User: The target is an ECF subfamily RNA polymerase sigma-70 factor from Alistipes putredinis.

Target sequence: MNVQVLSDQVLLNHYLSGDRSAISTLIERHSRRVRDYIGMMVKDRDVADDIFQETFIKAVRVIDEGRYTDNGKFLSWILRIAHNQVIDHFRAMRQDKSVSESDAGYDMLGTLRFAERTVEDSMVSDQIERDVRALVEHLPAEQREVVMLRYFRG

Starting minibinder: DDDDDFDNEEEFMVMFAMFYLVILFIRNGDKDDAKEILEELIDRLKDNPDYSGVAEFFRRLRERLDSQ

Structure prediction before any mutation:
Amino acid sequence: MNVQVLSDQVLLNHYLSGDRSAISTLIERHSRRVRDYIGMMVKDRDVADDIFQETFIKAVRVIDEGRYTDNGKFLSWILRIAHNQVIDHFRAMRQDKSVSESDAGYDMLGTLRFAERTVEDSMVSDQIERDVRALVEHLPAEQREVVMLRYFRG
Amino acid sequence: DDDDDFDNEEEFMVMFAMFYLVILFIRNGDKDDAKEILEELIDRLKDNPDYSGVAEFFRRLRERLDSQ
């Protein structure tokens, strides 16, 4: 029996029925995608690791409390929790002015091409790059300069 | 009121985080979730004339997802 091919819903049912190892399989299945989101937005590796762990701690707590109804979109649900943790981090950074913004630079376009495997992946990345550049071009000029320095440094 | 510069920076960072989530949902084939985030982005920006171009960009992206 290869439990790694079981659906997210089946793994959740196993977990809720007392197979506590099923939650570890579920977390491991989605961990890379969640880390990619957090790492895109939070460059400090120690902080990103803390956010990653807090994300799954909160997710498991909601599941244990019976407040998660699976609709086949477990990854999207986890990513929304991770998003909320990232936003809380941004608010904490705003309150702490001692954090250097010049050292927090991020290469958004390079990260979006990470793990390309096929011509199809490259074509999707090309469209995403066009979308990102179009967004930046529509920003007010002052915000566009800030974005280029913070997220497109190189 | 003393937080105007920080509020603008925070709002922008939130917008980028939401936009990156849209990108990830599109790559994963979760177009309905991507459209939900785009609706929230459009709603956040609809009353700010400095961001009318950005809001229109998000509306066009949403329409492109509908045609797929």
């Amino acid at each position: 029996m290869n439990v790694q091919v079981l659906s997210d819903q089946v793994l959740l049912n196993h977990y809720l029925s007392g197979d506590r190892s099923a939650i570890s399989t579920l977390i491991e299945r989605h961990s890379r995608r969640v880390r990619d989101y957090i790492g895109m937005m939070v460059k400090d590796r120690d902080v990103a690791d803390d956010i990653f762990q807090e994300t799954f701690i909160k997710a498991v707590r909601v599941i244990d409390e019976g407040r998660y109804t699976d609709n086949g979109k477990f990854l999207s649900w986890i990513l929304r929790i991770a998003h909320n943790q990232v936003i809380d981090h941004f608010r904490a950074m705003r309150q702490d002015k001692s954090v250097s913004e010049s050292d927090a630079g991020y290469d958004m376009l390079g990260t979006l091409r990470f793990a390309e495997r096929t011509v199809e992946d490259s074509m999707v990345s090309d469209q995403i790059e066009r979308d990102v550049r179009a967004l930046v071009e529509h920003l007010p000029a002052e915000q566009r300069e800030v974005v280029m320095l913070r997220y497109f440094r190189g | 009121d003393d937080d105007d510069d920080f509020d603008n920076e925070e709002e922008f960072m939130v917008m980028f985080a939401m936009f990156y989530l849209v990108i990830l949902f599109i790559r994963n084939g979760d177009k309905d979730d991507a459209k939900e985030i785009l609706e929230e982005l459009i709603d956040r920006l609809k009353d700010n004339p400095d961001y009318s171009g950005v809001a229109e960009f998000f509306r066009r992206l949403r329409e492109r997802l509908d045609s797929q």

All structures and effects discussed here come from computation, not from experiment.

What happens with binder glutamate 9 to glycine, methionine 13 to arginine and phenylalanine 16 to methionine?

Advisor: Binder Glu9 pairs with target Arg150, Met13 touches target Phe90, and Phe16 sits among target Met108, Leu135, Val147 and Tyr151. Predicted affinity is much lower, so the parent sequence stays. Arg13 keeps its partner, but Gly9 loses the salt bridge and Met16 reaches only target Met108 and Leu135, probably underfilling a hydrophobic pocket.

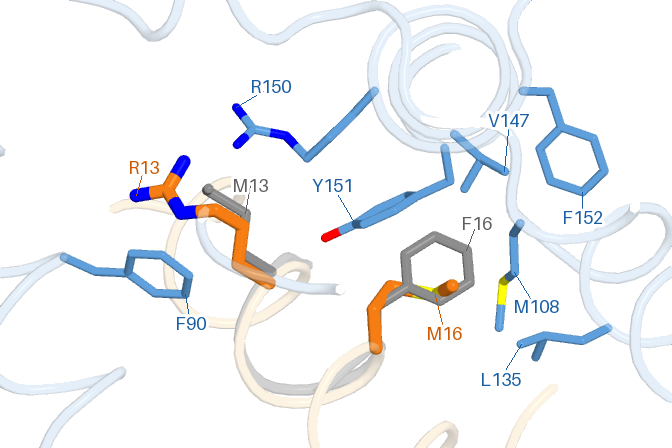
Phenylalanine 16 to methionine and methionine 13 to arginine near target Phe90, Met108 and Leu135, with old side chains gray, new ones orange and target residues blue. In every panel, a dashed line is a polar contact in that particular model; the discussion ignores those that don't recur across predictions.

User: And glutamate 10 to aspartate, leucine 21 to isoleucine and tyrosine 51 to leucine?

Advisor: On the target, these touch Arg91 and Arg94; Tyr37, Leu79 and His83; and Pro140, respectively. The mutant is predicted to be strongly deleterious and is dropped. No reliable binding arrangement emerges, so contacts cannot explain the loss.

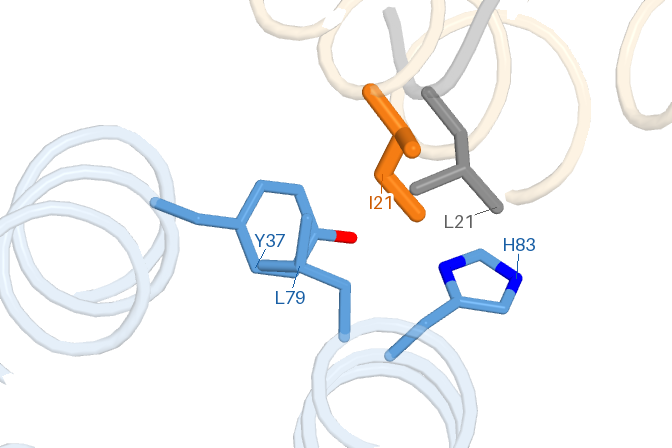
Leucine 21 to isoleucine beside target Tyr37, Leu79 and His83.

User: What about aspartate 7 to glutamate, tyrosine 20 to arginine and tyrosine 51 to arginine?

Advisor: Binder Asp7 grazes target Arg94, Tyr51 meets target Pro140, and Tyr20 lies against target Tyr37, Met40, Met41, Met108 and Leu112. These substitutions are predicted to destabilize the complex greatly. The binder cannot be placed confidently, though arginine's charge plausibly suits neither nonpolar patch.

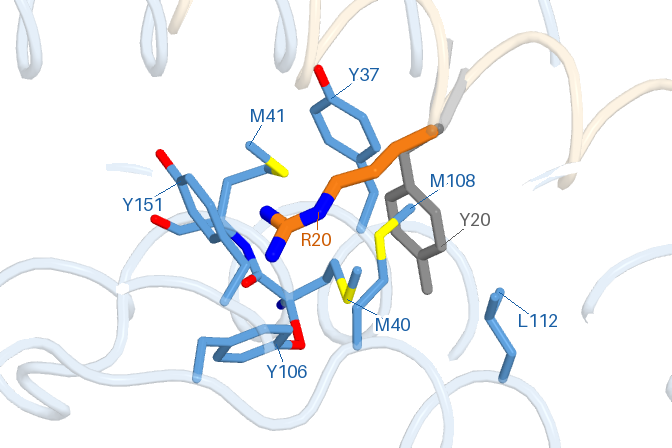
Tyrosine 20 to arginine, overlaid on the parent's pose, near target Tyr37, Met40 and Met41.

User: How does glutamate 10 to glutamine with phenylalanine 16 to glycine fare?

Advisor: Binder Glu10 forms salt bridges with target Arg91 and Arg94, while Phe16 fills the pocket around target Leu135. Predicted affinity is far lower. The mutant's position is uncertain, but removing a charge and an entire aromatic side chain could weaken both sites.

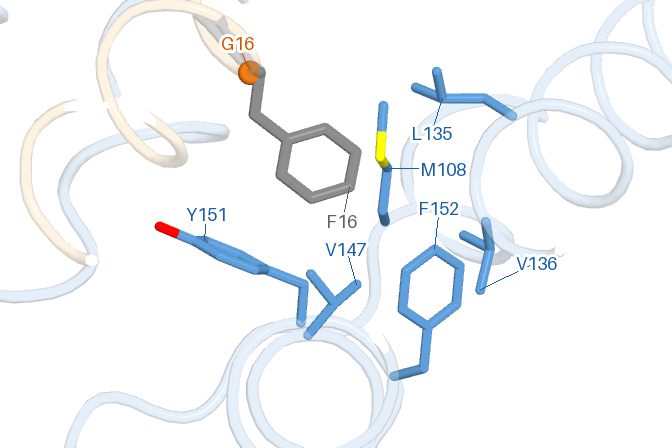
Phenylalanine 16 to glycine, overlaid on the parent's pose, among target Met108, Leu135 and Val147.

User: What of phenylalanine 12 to leucine, valine 14 to isoleucine and methionine 18 to lysine?

Advisor: Binder Phe12 contacts target Leu139 and Val147, Val14 target Ile87, and Met18 target His83. The combination is predicted to be beneficial and becomes the parent sequence. Leu12 adds target Gln143, Ile14 retains its partner, and Lys18 only brushes the histidine. Binder Met13 and Met15 also gain contacts, suggesting a better seated helix, though no substitution can be credited alone.

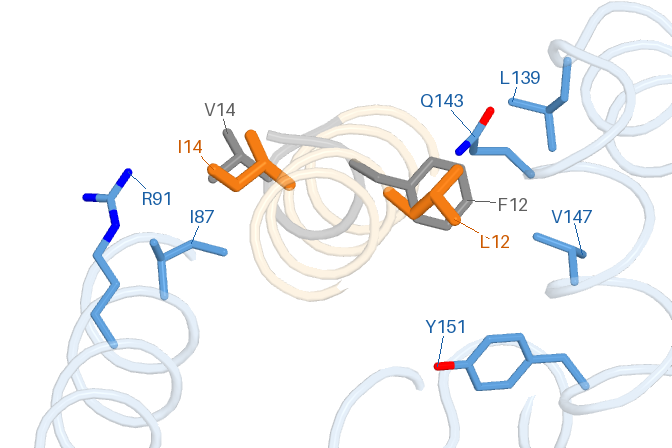
Phenylalanine 12 to leucine and valine 14 to isoleucine near target Ile87, Leu139 and Gln143.

User: And glutamate 10 to glutamine with arginine 64 to leucine?

Advisor: Binder Glu10 still pairs with target Arg91 and Arg94; Arg64 has no consistent partner in this model. Predicted affinity is much lower. The binder shifts, with Gln10 scarcely reaching target Arg91 and Leu64 resting against target Asp131. The lost salt bridges are a likely cause.

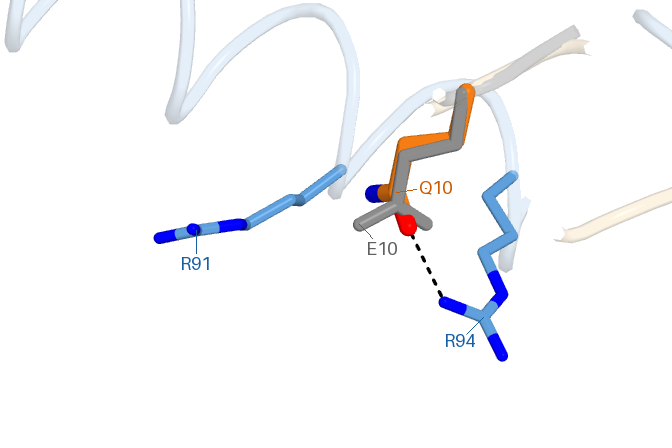
Glutamate 10 to glutamine near target Arg91 and Arg94, with the parent overlaid on the new pose.

User: What do aspartate 33 to glutamine and aspartate 50 to phenylalanine do?

Advisor: Binder Asp33 pairs with target Lys73, and Asp50, in a loop, touches target Pro140. The pair is predicted to be strongly deleterious. The binder moves, neither new residue holds a contact, and binder Glu36 loses target Arg80, suggesting that charge pairing helps position the second helix.

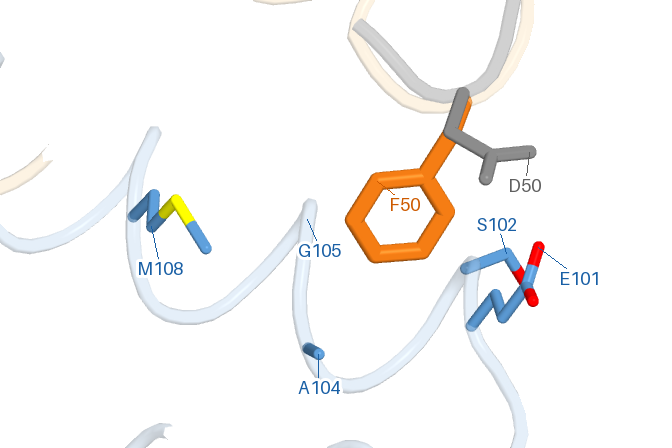
Aspartate 50 to phenylalanine with target Glu101, Ser102 and Met108, the parent overlaid on the new pose.

User: How about lysine 18 to alanine and glutamate 36 to tyrosine?

Advisor: Binder Lys18 grazes target His83, while Glu36 forms a salt bridge with target Arg80. This mutant is predicted to destabilize the complex markedly. Ala18 remains marginal and Tyr36 hardly meets the arginine, so the missing bridge may matter most.

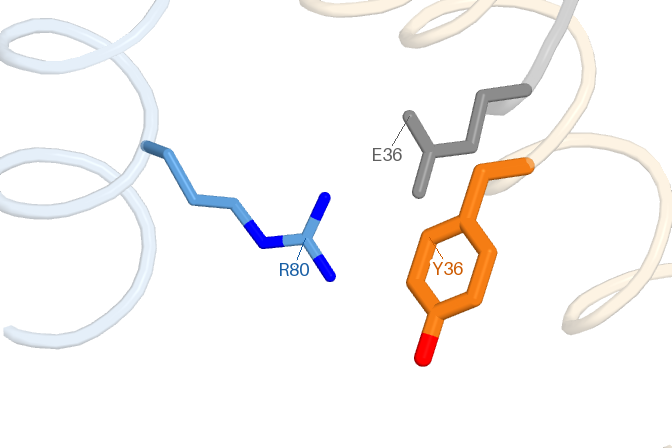
Glutamate 36 to tyrosine beside target Arg80.

User: And alanine 17 to glycine with tyrosine 20 to alanine?

Advisor: Binder Ala17 touches target Met41 and hydrogen-bonds through its backbone to target Tyr37; Tyr20 contacts both, plus target Met40. Predicted affinity is higher, making this the parent sequence. Both positions release Met41, but the hydrogen bond and Ala20's other contacts persist, and binder Phe16 gains target Leu139. Less bulk may let the helix settle closer, although the two effects cannot be separated.

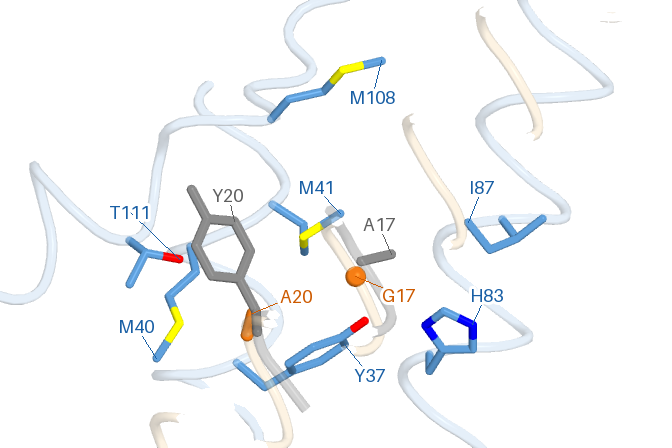
Tyrosine 20 to alanine and alanine 17 to glycine against target Tyr37, Met40 and Met41.

User: What follows from glutamate 10 to tryptophan and phenylalanine 57 to tyrosine?

Advisor: Binder Glu10 pairs with target Arg91, and Phe57 lies along target Asp131, Ala134, Leu135 and His138. The substitutions are predicted to be highly deleterious. Trp10 spreads across target Ile87, Phe90, Arg91 and Arg94, while Tyr57 keeps only target Leu135 and His138. Broader packing apparently cannot offset the lost charge and contacts.

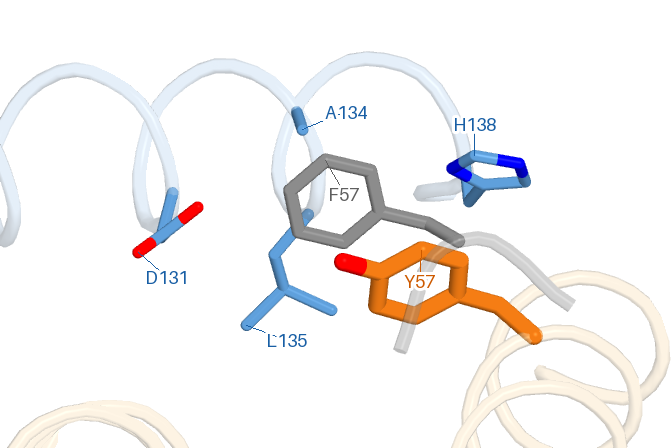
Phenylalanine 57 to tyrosine beside target Asp131, Ala134, Leu135 and His138.

User: What about leucine 12 to phenylalanine, alanine 20 to leucine and aspartate 33 to alanine?

Advisor: Binder Leu12 nestles among target Met108, Leu139, Gln143, Val146 and Val147; Ala20 touches target Tyr37 and Met40; Asp33 pairs with target Lys73. Predicted affinity is lower. Leu20 adds target Met41, but the salt bridge disappears and binder Phe16 loses target Leu135, perhaps displaced by its bulkier neighbors.

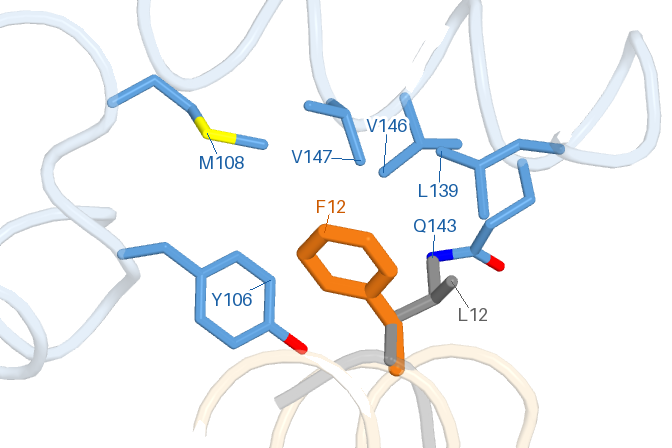
Leucine 12 to phenylalanine among target Tyr106, Leu139, Gln143 and Val147.

User: And leucine 12 to phenylalanine, phenylalanine 16 to methionine and leucine 24 to glutamine?

Advisor: Binder Leu12 and Phe16 share the pocket lined by target Met108, Leu139 and Val147, while Leu24 meets target Tyr37, Met40 and Phe114. The mutant is predicted to destabilize the complex severely. Phe12 has fewer partners, Met16 retains only target Met108, and Gln24 leaves its patch, pointing to lost hydrophobic packing.

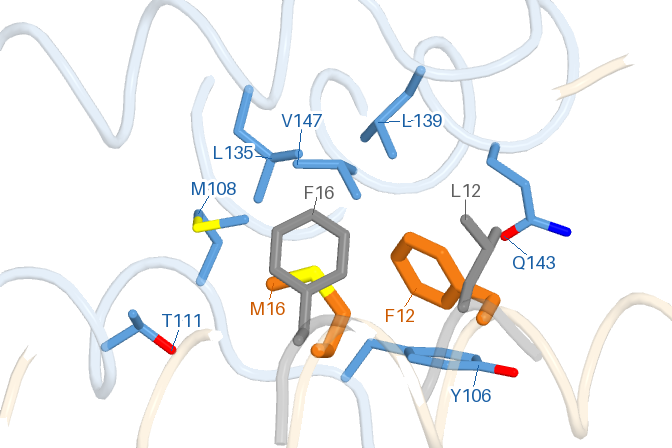
Phenylalanine 16 to methionine and leucine 12 to phenylalanine near target Met108, Leu135 and Leu139.

User: How does leucine 24 to glutamine fare with arginine 27 to lysine?

Advisor: Binder Leu24 covers that same patch, and Arg27 touches target Phe114 and hydrogen-bonds to the backbone of target Thr118. Predicted affinity is far lower. Lys27 finds hydrogen bonds to target Ala115 and Thr118, but Gln24 has no lasting contact, probably because its polar amide suits the nonpolar surface poorly.

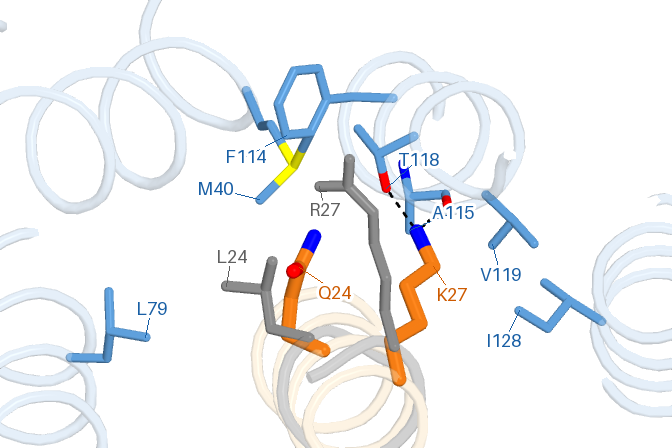
Arginine 27 to lysine and leucine 24 to glutamine near target Met40, Phe114 and Thr118.

User: What of aspartate 1 to histidine and asparagine 28 to aspartate?

Advisor: Binder Asp1 has no regular partner, and Asn28 hydrogen-bonds to target Arg33. The pair is predicted to be neutral, so the parent sequence stays. His1 remains free, and Asp28 forms a salt bridge with that arginine, seemingly exchanging one polar interaction for a comparable one.

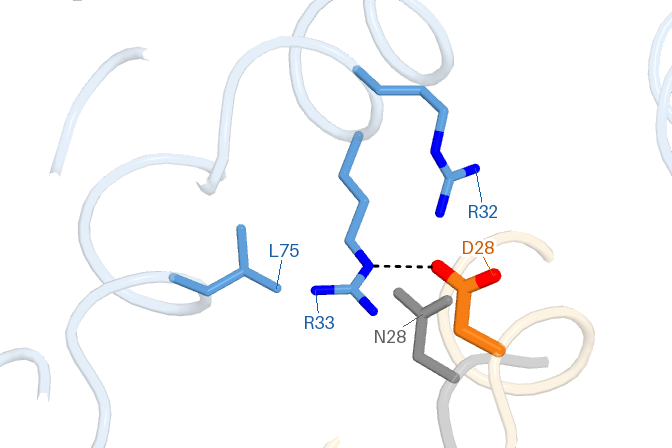
Asparagine 28 to aspartate beside target Arg32, Arg33 and Leu75.

User: And glutamate 9 to valine, alanine 20 to methionine and isoleucine 37 to aspartate?

Advisor: Binder Glu9 engages target Arg94, Arg150 and Tyr151, Ala20 meets target Tyr37 and Met40, and Ile37 skims target Arg80. This combination is predicted to be strongly deleterious. Val9 touches only target Phe90, Met20 adds target Met41, and Asp37 pairs with target Arg80. These gains likely fail to replace Glu9's polar network.

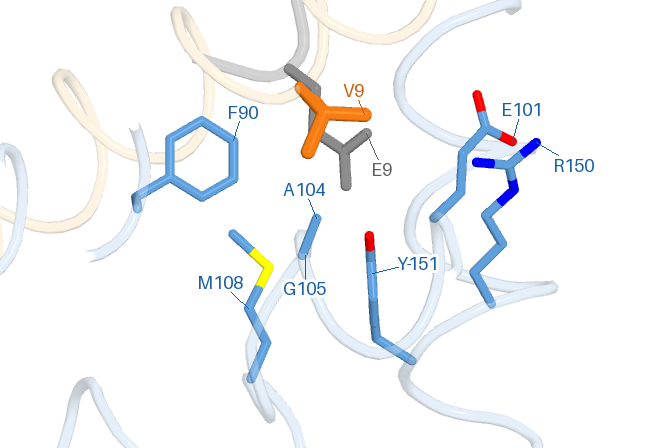
Glutamate 9 to valine with target Phe90, Arg150 and Tyr151.

User: What happens with glutamate 10 to aspartate and phenylalanine 19 to asparagine?

Advisor: Binder Glu10 pairs with target Arg91, and Phe19 covers target Asp131, Val132 and Leu135. Predicted affinity is much lower. Asp10 bridges to both target Arg91 and Arg94, whereas Asn19 keeps only target Leu135, making the lost ring the likelier cause.

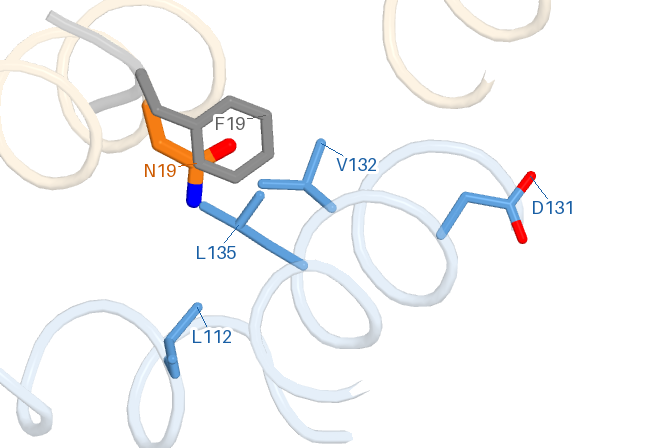
Phenylalanine 19 to asparagine beside target Asp131, Val132 and Leu135.

User: How about isoleucine 14 to threonine, aspartate 30 to glycine and aspartate 33 to glutamate?

Advisor: Binder Ile14 rests on target Ile87, Asp30 brushes target Leu75, and Asp33 pairs with target Lys73. The mutant is predicted to destabilize the complex. Thr14 makes only faint contact, Gly30 none, and Glu33 loses the salt bridge despite its charge. Both weaker packing and altered reach may contribute.

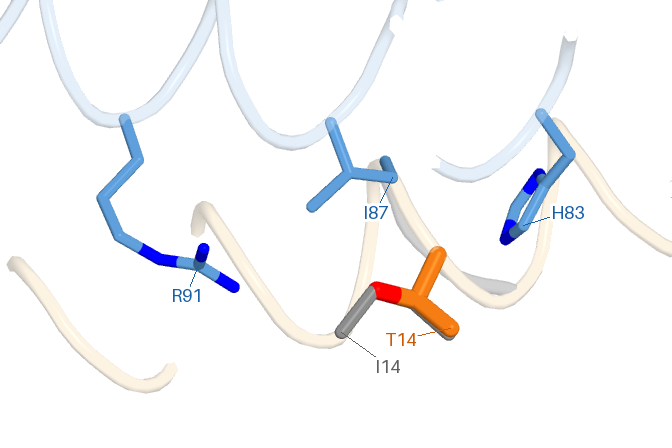
Isoleucine 14 to threonine near target His83, Ile87 and Arg91.

User: Which design comes out best, and what does this target want?

Advisor: The best carries phenylalanine 12 to leucine, valine 14 to isoleucine, alanine 17 to glycine, methionine 18 to lysine and tyrosine 20 to alanine. Its predicted affinity is much higher than the starting design's, and its interface is modelled confidently.

Final sequence: DDDDDFDNEEELMIMFGKFALVILFIRNGDKDDAKEILEELIDRLKDNPDYSGVAEFFRRLRERLDSQ

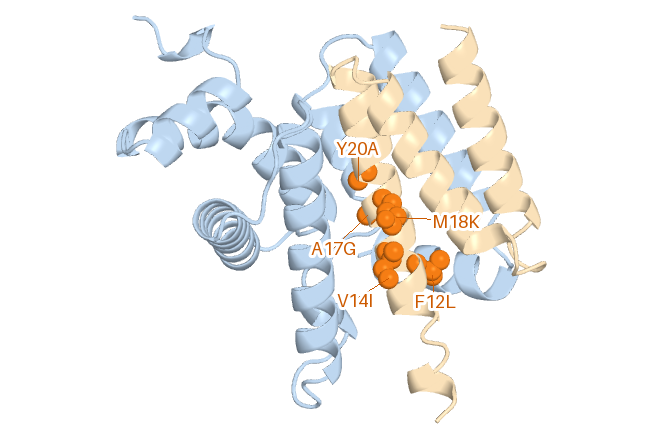
The final complex, with the target pale blue, the binder pale orange and substituted side chains as orange spheres.

The predictions favor a hydrophobic face on the binder's first helix: leucine at 12 and phenylalanine at 16 and 19 against the surface around target Leu135 and Leu139, isoleucine at 14 on target Ile87, and leucines at 21 and 24 around target Tyr37. Small residues at binder positions 17 and 20 are favored together, and the third helix adds packing through Val54, Phe57 and Phe58.

Around that core, they favor acidic side chains: binder Glu9 and Glu10 facing target Arg150, Arg94 and Arg91, and binder Asp33 and Glu36 facing target Lys73 and Arg80. Because the substitutions come in groups, each preference is an inference. With that caution, the predictions argue against shrinking the rings at 16 and 19, making 14 or 24 polar, restoring bulk at 12 and 20, or trading those salt bridges for uncharged surface.